User: The target is the bacterial pEK499-p136 HEPN domain-containing protein.

Target sequence: MALSQEDNLLIQSYFTTAFLFELNNNDFLNSEFYKSLSFGDNYLKENLPTVGIDNQGTLLMGLYTMLVLPKEILSQKYPTEFNGLNNVIDTIQSASKSDYKSDSSGIDYIRHIRNSVAHAKVEFVPTISVTFTDQNSKGEICTITIPLEKVGVFLTALQSVFMKYIKVLQTNSTL

Starting minibinder: RFNFYPDPEDLYLLLEAYRKHGKELGIEVSEEELDKLHKSIVKNKDYERVYEFFSKITDGEPPDF

In silico complex, binder last:
Amino acid sequence: MALSQEDNLLIQSYFTTAFLFELNNNDFLNSEFYKSLSFGDNYLKENLPTVGIDNQGTLLMGLYTMLVLPKEILSQKYPTEFNGLNNVIDTIQSASKSDYKSDSSGIDYIRHIRNSVAHAKVEFVPTISVTFTDQNSKGEICTITIPLEKVGVFLTALQSVFMKYIKVLQTNSTL
Amino acid sequence: RFNFYPDPEDLYLLLEAYRKHGKELGIEVSEEELDKLHKSIVKNKDYERVYEFFSKITDGEPPDF
């Protein structure tokens, strides 16, 4: 059975994003191979090493790909695993607060982060931290701050949940 | 600039969080097994094993070390 157009886009977006993470991990932009490449866009080739891969834009794209693009699929198919992300985030967050009544027994970090990314309510203190802000129609506000040096913990945990879905899609697909 | 993958110290925090999650699901992983896994991943930079560990635990299976 062929994959749906939506599932194909999830796979394509994930692999592209994960590829960027691997290129960064291997210092690709400083490699001799990168230097030898011919780009159709010379402005891009010359400036990309300065812009880098490990930047705020790439982080936001990765979070969008894994949290927003799948809509409700991860939370519906993997509710225990998805909710377990809250324990991971609680371990790495540096400053968080919530006015939400629903958070009285503990902040629902992953829900707030997903909403924050979807509404572009994400702020950076360069080299230091990222802050996610979520607000509902009642005026309740949640802010969650994660040190940038620890964001890899969150991303790796999120990839683990996302990969459970991706591997099921690849197992069930027809060539 | 920042890392998309955890440094070695933060990797241990992630693995411990998964170990705790596994215990809630009835999967026990000893501190010795966790430490062995952690050191192996750091040495080989094999983050695939992090995903495999999580996947086994959440499927209710004992992980390989």

Expert: Every structure and outcome here is predicted, and none is measured.

User: What do the binder mutations F4Q and Y18L do?

Expert: They are predicted to weaken binding greatly. The binder's loop residue F4 nestles among target residues including F21, I53 and L155, while its Y18 hydrogen-bonds to target S160. The variant has no reliable placement; polar glutamine probably suits F4's greasy surroundings poorly.

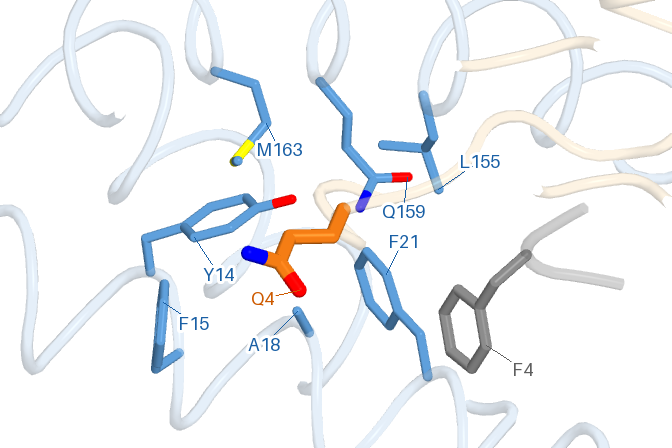
F4Q overlaid on the earlier pose, with the old side chain gray, the new orange, and target residues including F21 and L155 blue. Each close-up shows one of several predicted models, with close polar atoms joined by dashes; only those that persist from model to model count as bonds in the text.

User: What about P6D with L14V?

Expert: The modelled interaction gets weaker, and the binding position becomes uncertain. Binder P6 rests on target G152 and V153, and L14, in helix 1, meets target V88, V153, T156 and A157. Added charge or a shorter side chain could disturb this mostly nonpolar patch.

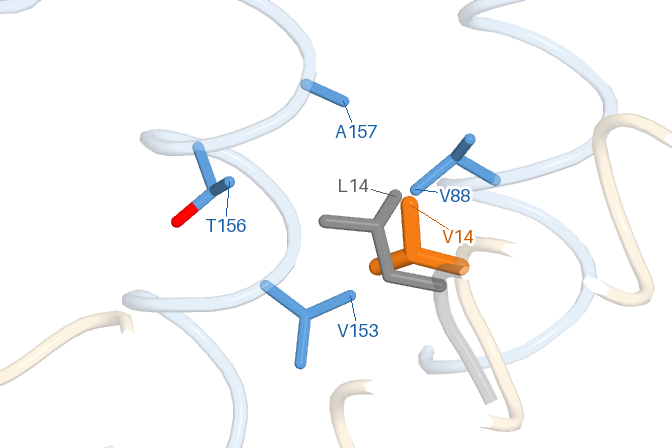
L14V beside target V88, V153, T156 and A157.

User: And Y5H with D59Y?

Expert: This is a much poorer predicted binder, with no dependable pose. Binder Y5 lies against target F21 and N25 and hydrogen-bonds to target E22, while binder D59 forms a salt bridge with target K164. Histidine's shorter reach or the lost charge may be responsible.

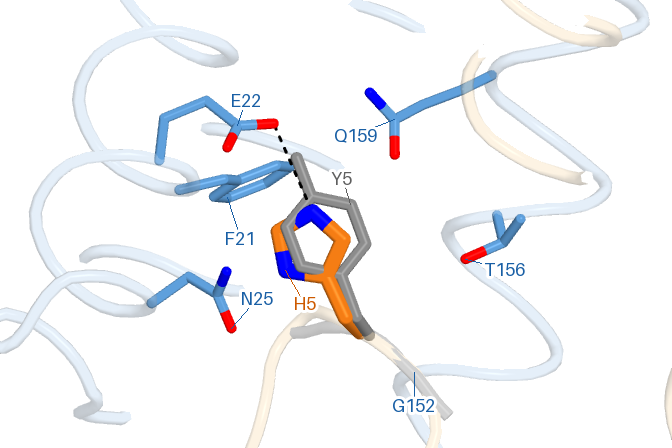
Y5H near target F21, E22 and N25.

User: How do H21F and E31D fare?

Expert: The modelled interface improves greatly, and this becomes the baseline for further mutations. In helix 1, histidine touches only target T80, whereas phenylalanine also covers N83, G84 and N87. Binder position 31 has no lasting contact either way, so the larger, less polar ring is the likelier cause, though it is not tested alone.

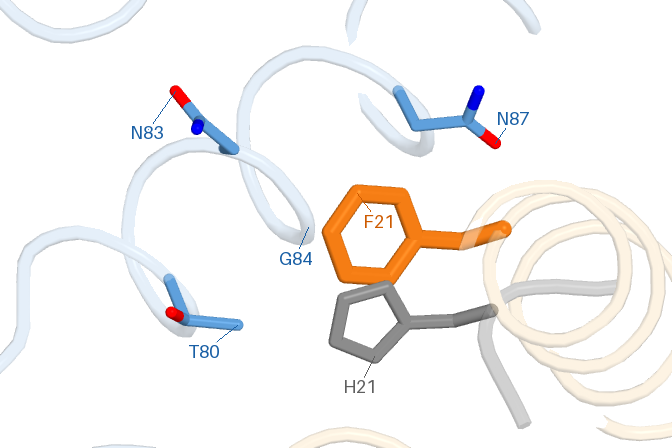
H21F beside target T80, N83, G84 and N87.

User: What happens with Y5K and E24P?

Expert: The pair is predicted to be strongly deleterious, and its placement is unclear. Lysine removes the ring lying against target F21. Binder E24 only grazes target N87, but proline there could distort helix 1.

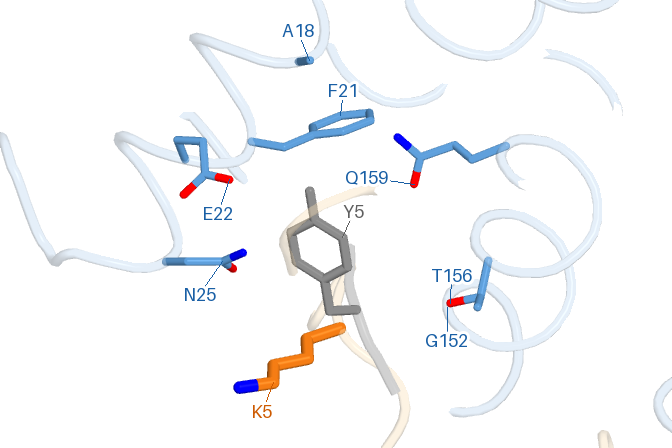
Y5K near target F21, E22 and N25.

User: What about R1K and E52S?

Expert: The modelled interface deteriorates sharply, leaving no trustworthy pose. Binder R1 forms a salt bridge with target D54 and hydrogen-bonds to the backbone of target T50, while binder E52 just brushes target K167. Lysine keeps the charge, so these contacts hardly explain so large a loss.

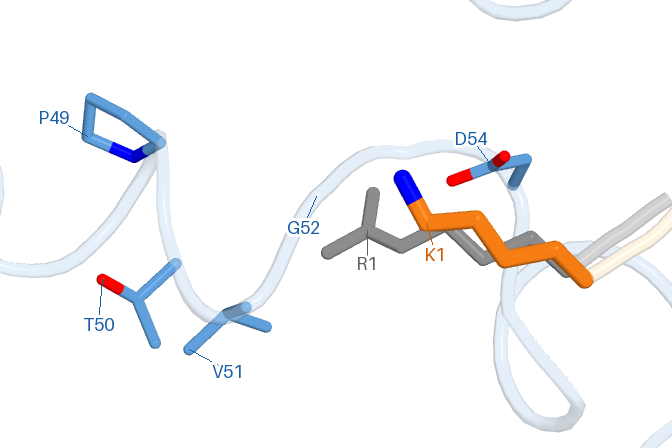
R1K near target T50 and D54.

User: And F2N with P6Y?

Expert: Binding is predicted to weaken greatly, and the new contacts are uncertain. Binder F2 sits against target L59, L148 and V151, a hydrophobic group that asparagine should match poorly. Tyrosine may also crowd target G152 and T156, where the compact proline rests.

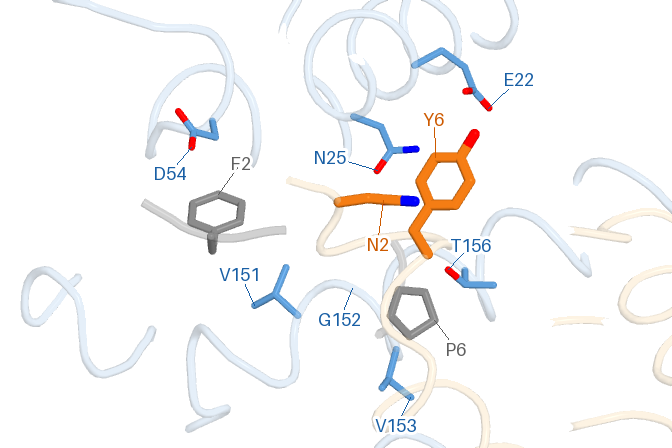
F2N and P6Y overlaid on the earlier pose, near target D54, V151, G152 and T156.

User: What does a round with Y18F and E33Q give?

Expert: It gives a better predicted binder, and both mutations join the baseline. Binder position 18 loses its hydrogen bond to target S160, keeps V88 and now touches A157, suggesting that a plain ring suffices. Position 33, in helix 2, makes no consistent contact. The gain comes despite binder R1 losing its salt bridge.

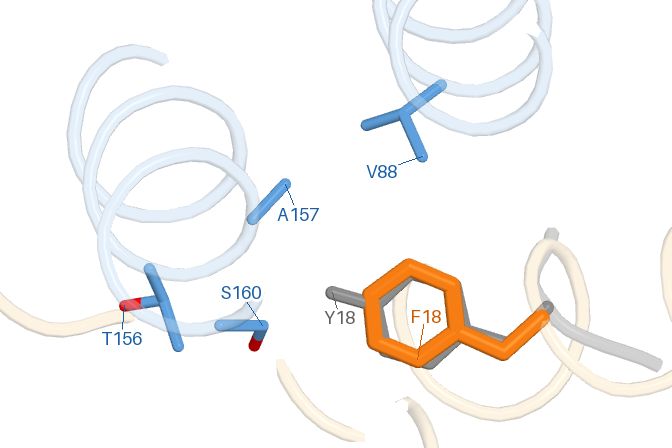
Y18F beside target V88, A157 and S160.

User: How about F2R and F54N?

Expert: The modelled interaction gets much weaker, with no settled pose. Binder F2 meets target leucines, and F54, in helix 3, covers target E81, S160 and V161. Replacing both rings with charged or polar groups probably sacrifices packing at two separate patches.

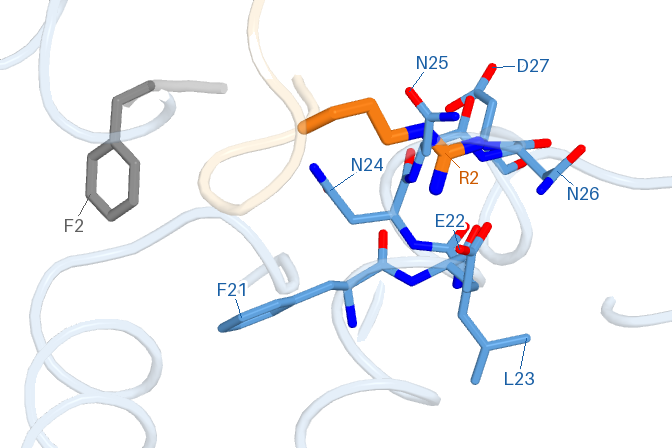
F2R overlaid on the earlier pose, near target F21, N24 and N25.

User: What do R1F and A17T do?

Expert: They are predicted to be beneficial and form the new baseline. Binder T17 keeps alanine's contact with target V88 and adds N87, while position 1 only skims target D54 before and after. Binder V50 also gains contact with target T156, and binder T58 a hydrogen bond to target E81. Threonine may fill spare room, but the mutations' shares are unresolved.

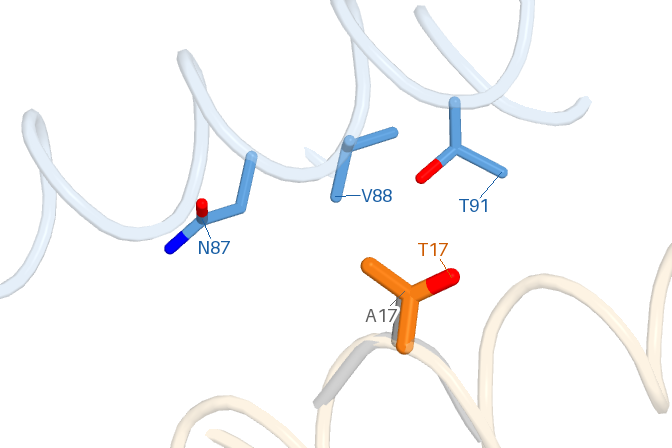
A17T beside target N87, V88 and T91.

User: And D10E with F54V?

Expert: The result is a poorer predicted binder. Binder E10 still touches target K150 and V153 but loses aspartate's salt bridge to K150. Binder V54 retains target S160 while losing E81 and V161. Side-chain length plausibly matters at either site.

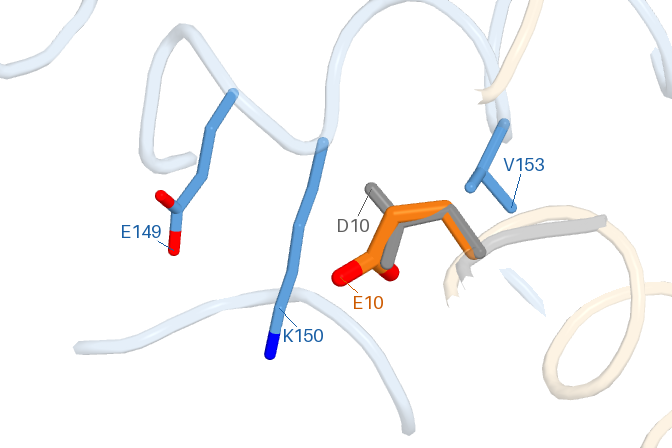
D10E near target E149, K150 and V153.

User: What about L14I and L25H?

Expert: The modelled interface deteriorates markedly. Binder I14 keeps target V153 and T156 but loses V88, and binder H25 scarcely reaches target T80, where leucine rests. Neighbouring helix 1 residues lose contacts too, so altered branching or polarity may shift how the helix sits.

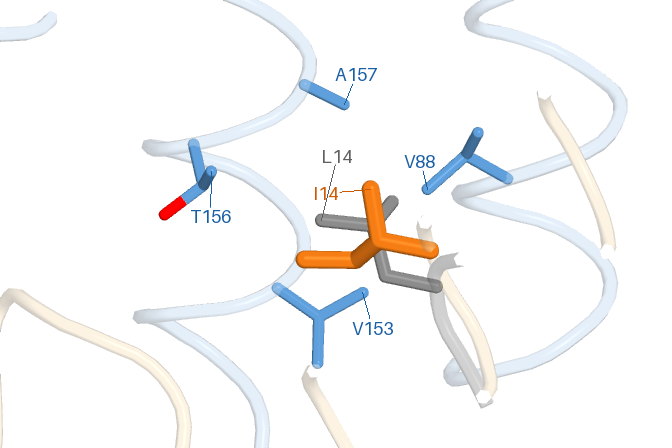
L14I beside target V88, V153 and T156.

User: How do Y5S and L14H fare?

Expert: They are predicted to be highly deleterious, and the binder cannot be placed reliably. Serine is probably too short to replace tyrosine's bond to target E22, while histidine brings polarity between target V88 and V153.

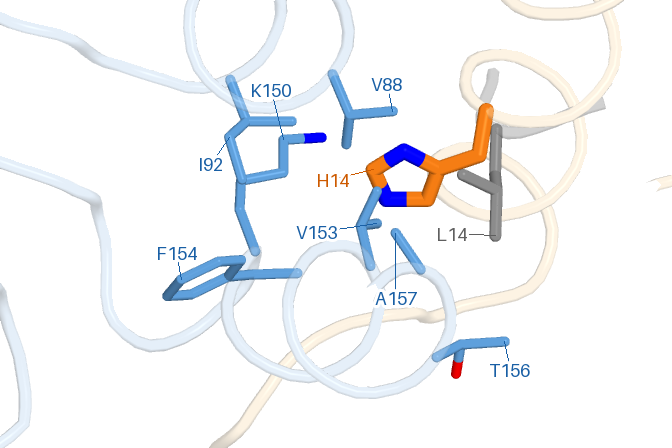
L14H overlaid on the earlier pose, near target V88, V153 and T156.

User: And L14Y with S55D?

Expert: This variant is a far poorer predicted binder, with an unresolved pose. Tyrosine may be too bulky for leucine's place between the target valines. Binder S55 only brushes target K164, so its contacts say little about aspartate's part.

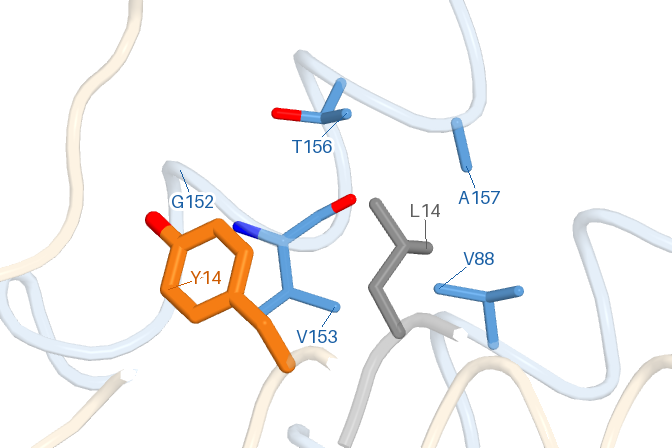
L14Y near target V88, V153 and A157.

User: What happens with F18R and F21V?

Expert: Predicted binding weakens greatly, and no clear pose emerges. Arginine puts a charge where binder F18 meets nonpolar target V88 and A157. Valine probably cannot span target T80, N83 and G84 as binder F21 does.

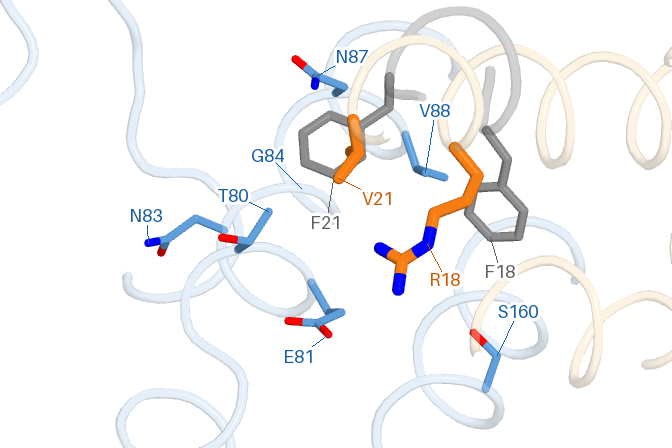
F21V and F18R near target T80, G84, V88 and S160.

User: What about Y5F and L14A?

Expert: The modelled interaction becomes much weaker. Binder F5 loses the hydrogen bond to target E22 and keeps only N25, while binder A14 keeps only target V153. Binder F4 also loses target N24, I53 and D54, suggesting that the loop loosens without the hydroxyl, the leucine or both.

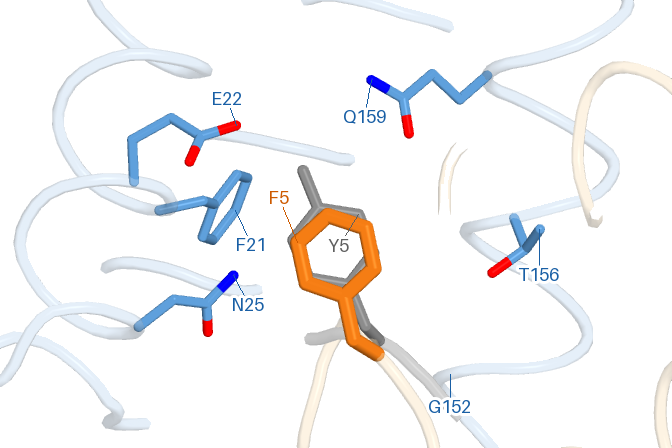
Y5F near target F21, E22 and N25.

User: And F21H with I57L?

Expert: The pair is predicted to weaken binding severely, leaving the placement in doubt. Binder I57 has no steady contact, whereas binder F21 covers target T80, N83 and G84. This mirrors the H21F round and supports a preference for phenylalanine, although each round includes a second mutation.

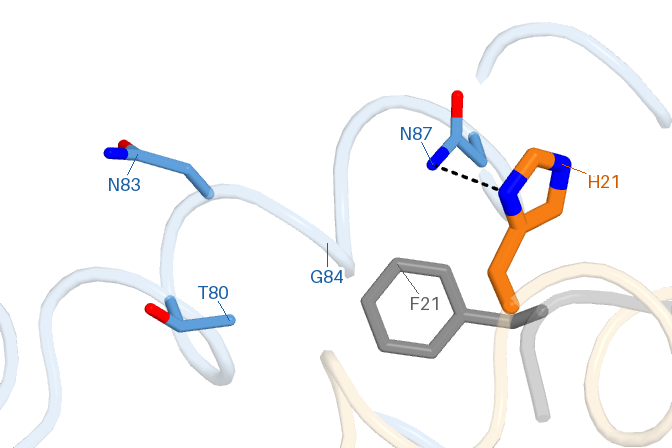
F21H beside target T80, N83, G84 and N87.

User: What do L14D and T58E do?

Expert: The modelled interface deteriorates greatly, with no credible pose. Aspartate brings charge to leucine's hydrophobic site. Binder T58 hydrogen-bonds to target E81 and K164, and glutamate there could repel E81.

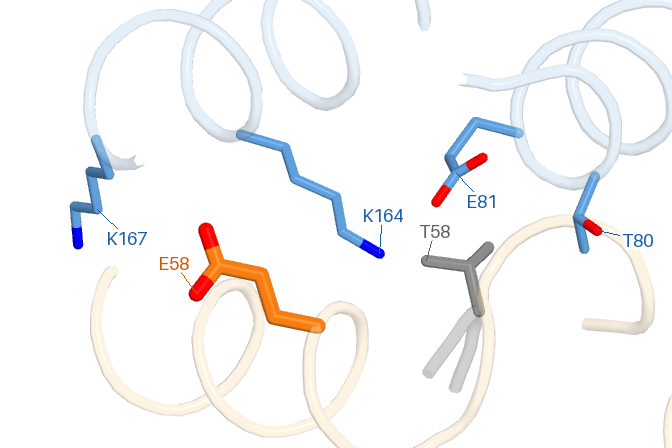
T58E overlaid on the earlier pose, near target T80, E81 and K164.

User: How about F2L and F18A?

Expert: They are predicted to be deleterious. Binder L2 keeps phenylalanine's contacts with target D54, N55, L59 and L148, but binder A18 loses target V88 and A157. Binder T58 also loses its hydrogen bond to target E81. The missing ring at position 18 seems the likelier cause.

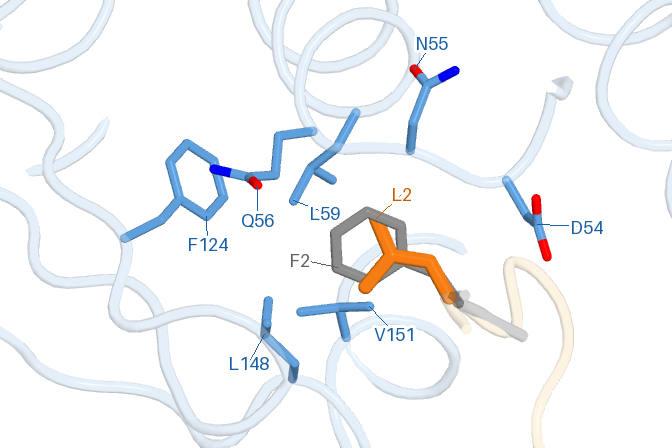
F2L near target D54, N55, L59 and L148.

User: Which design is best overall, and what does this target want?

Expert: The best carries R1F, A17T, Y18F, H21F, E31D and E33Q. It is a far better predicted binder than the starting design, with a confidently modelled interface.

Final sequence: FFNFYPDPEDLYLLLETFRKFGKELGIEVSDEQLDKLHKSIVKNKDYERVYEFFSKITDGEPPDF

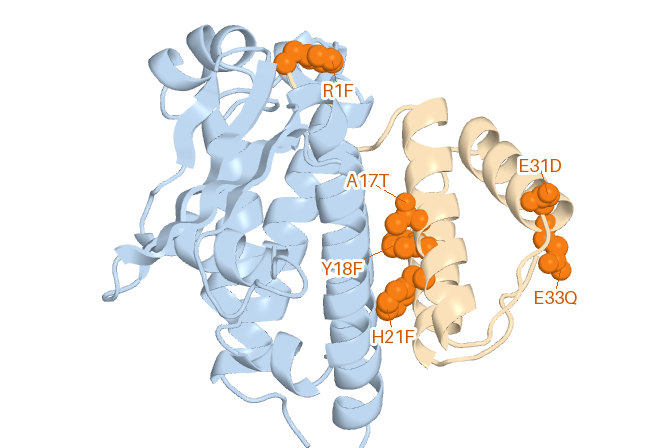
The final complex, with the target pale blue, the binder pale orange and the mutated side chains as orange spheres.

Because mutations come in pairs, preferences at single positions are inferences. In the binder's opening loop, the predictions favor hydrophobic F2 against target L59 and L148, F4 against target F21, I53 and L155, Y5 bonded to target E22, and compact P6.

In helix 1, they favor leucine at 14 between target V88 and V153, threonine at 17, and phenylalanines at 18 and 21 along the target's T80 to V88 stretch. In helix 3, they favor the F54 ring against target V161. Polar links complete the interface, joining binder D10 to target K150, and binder T58 and D59 to target K164.

The predictions argue against adding charge to the hydrophobic patches, shrinking the contacting rings, or replacing binder Y5 or L14, even with close relatives.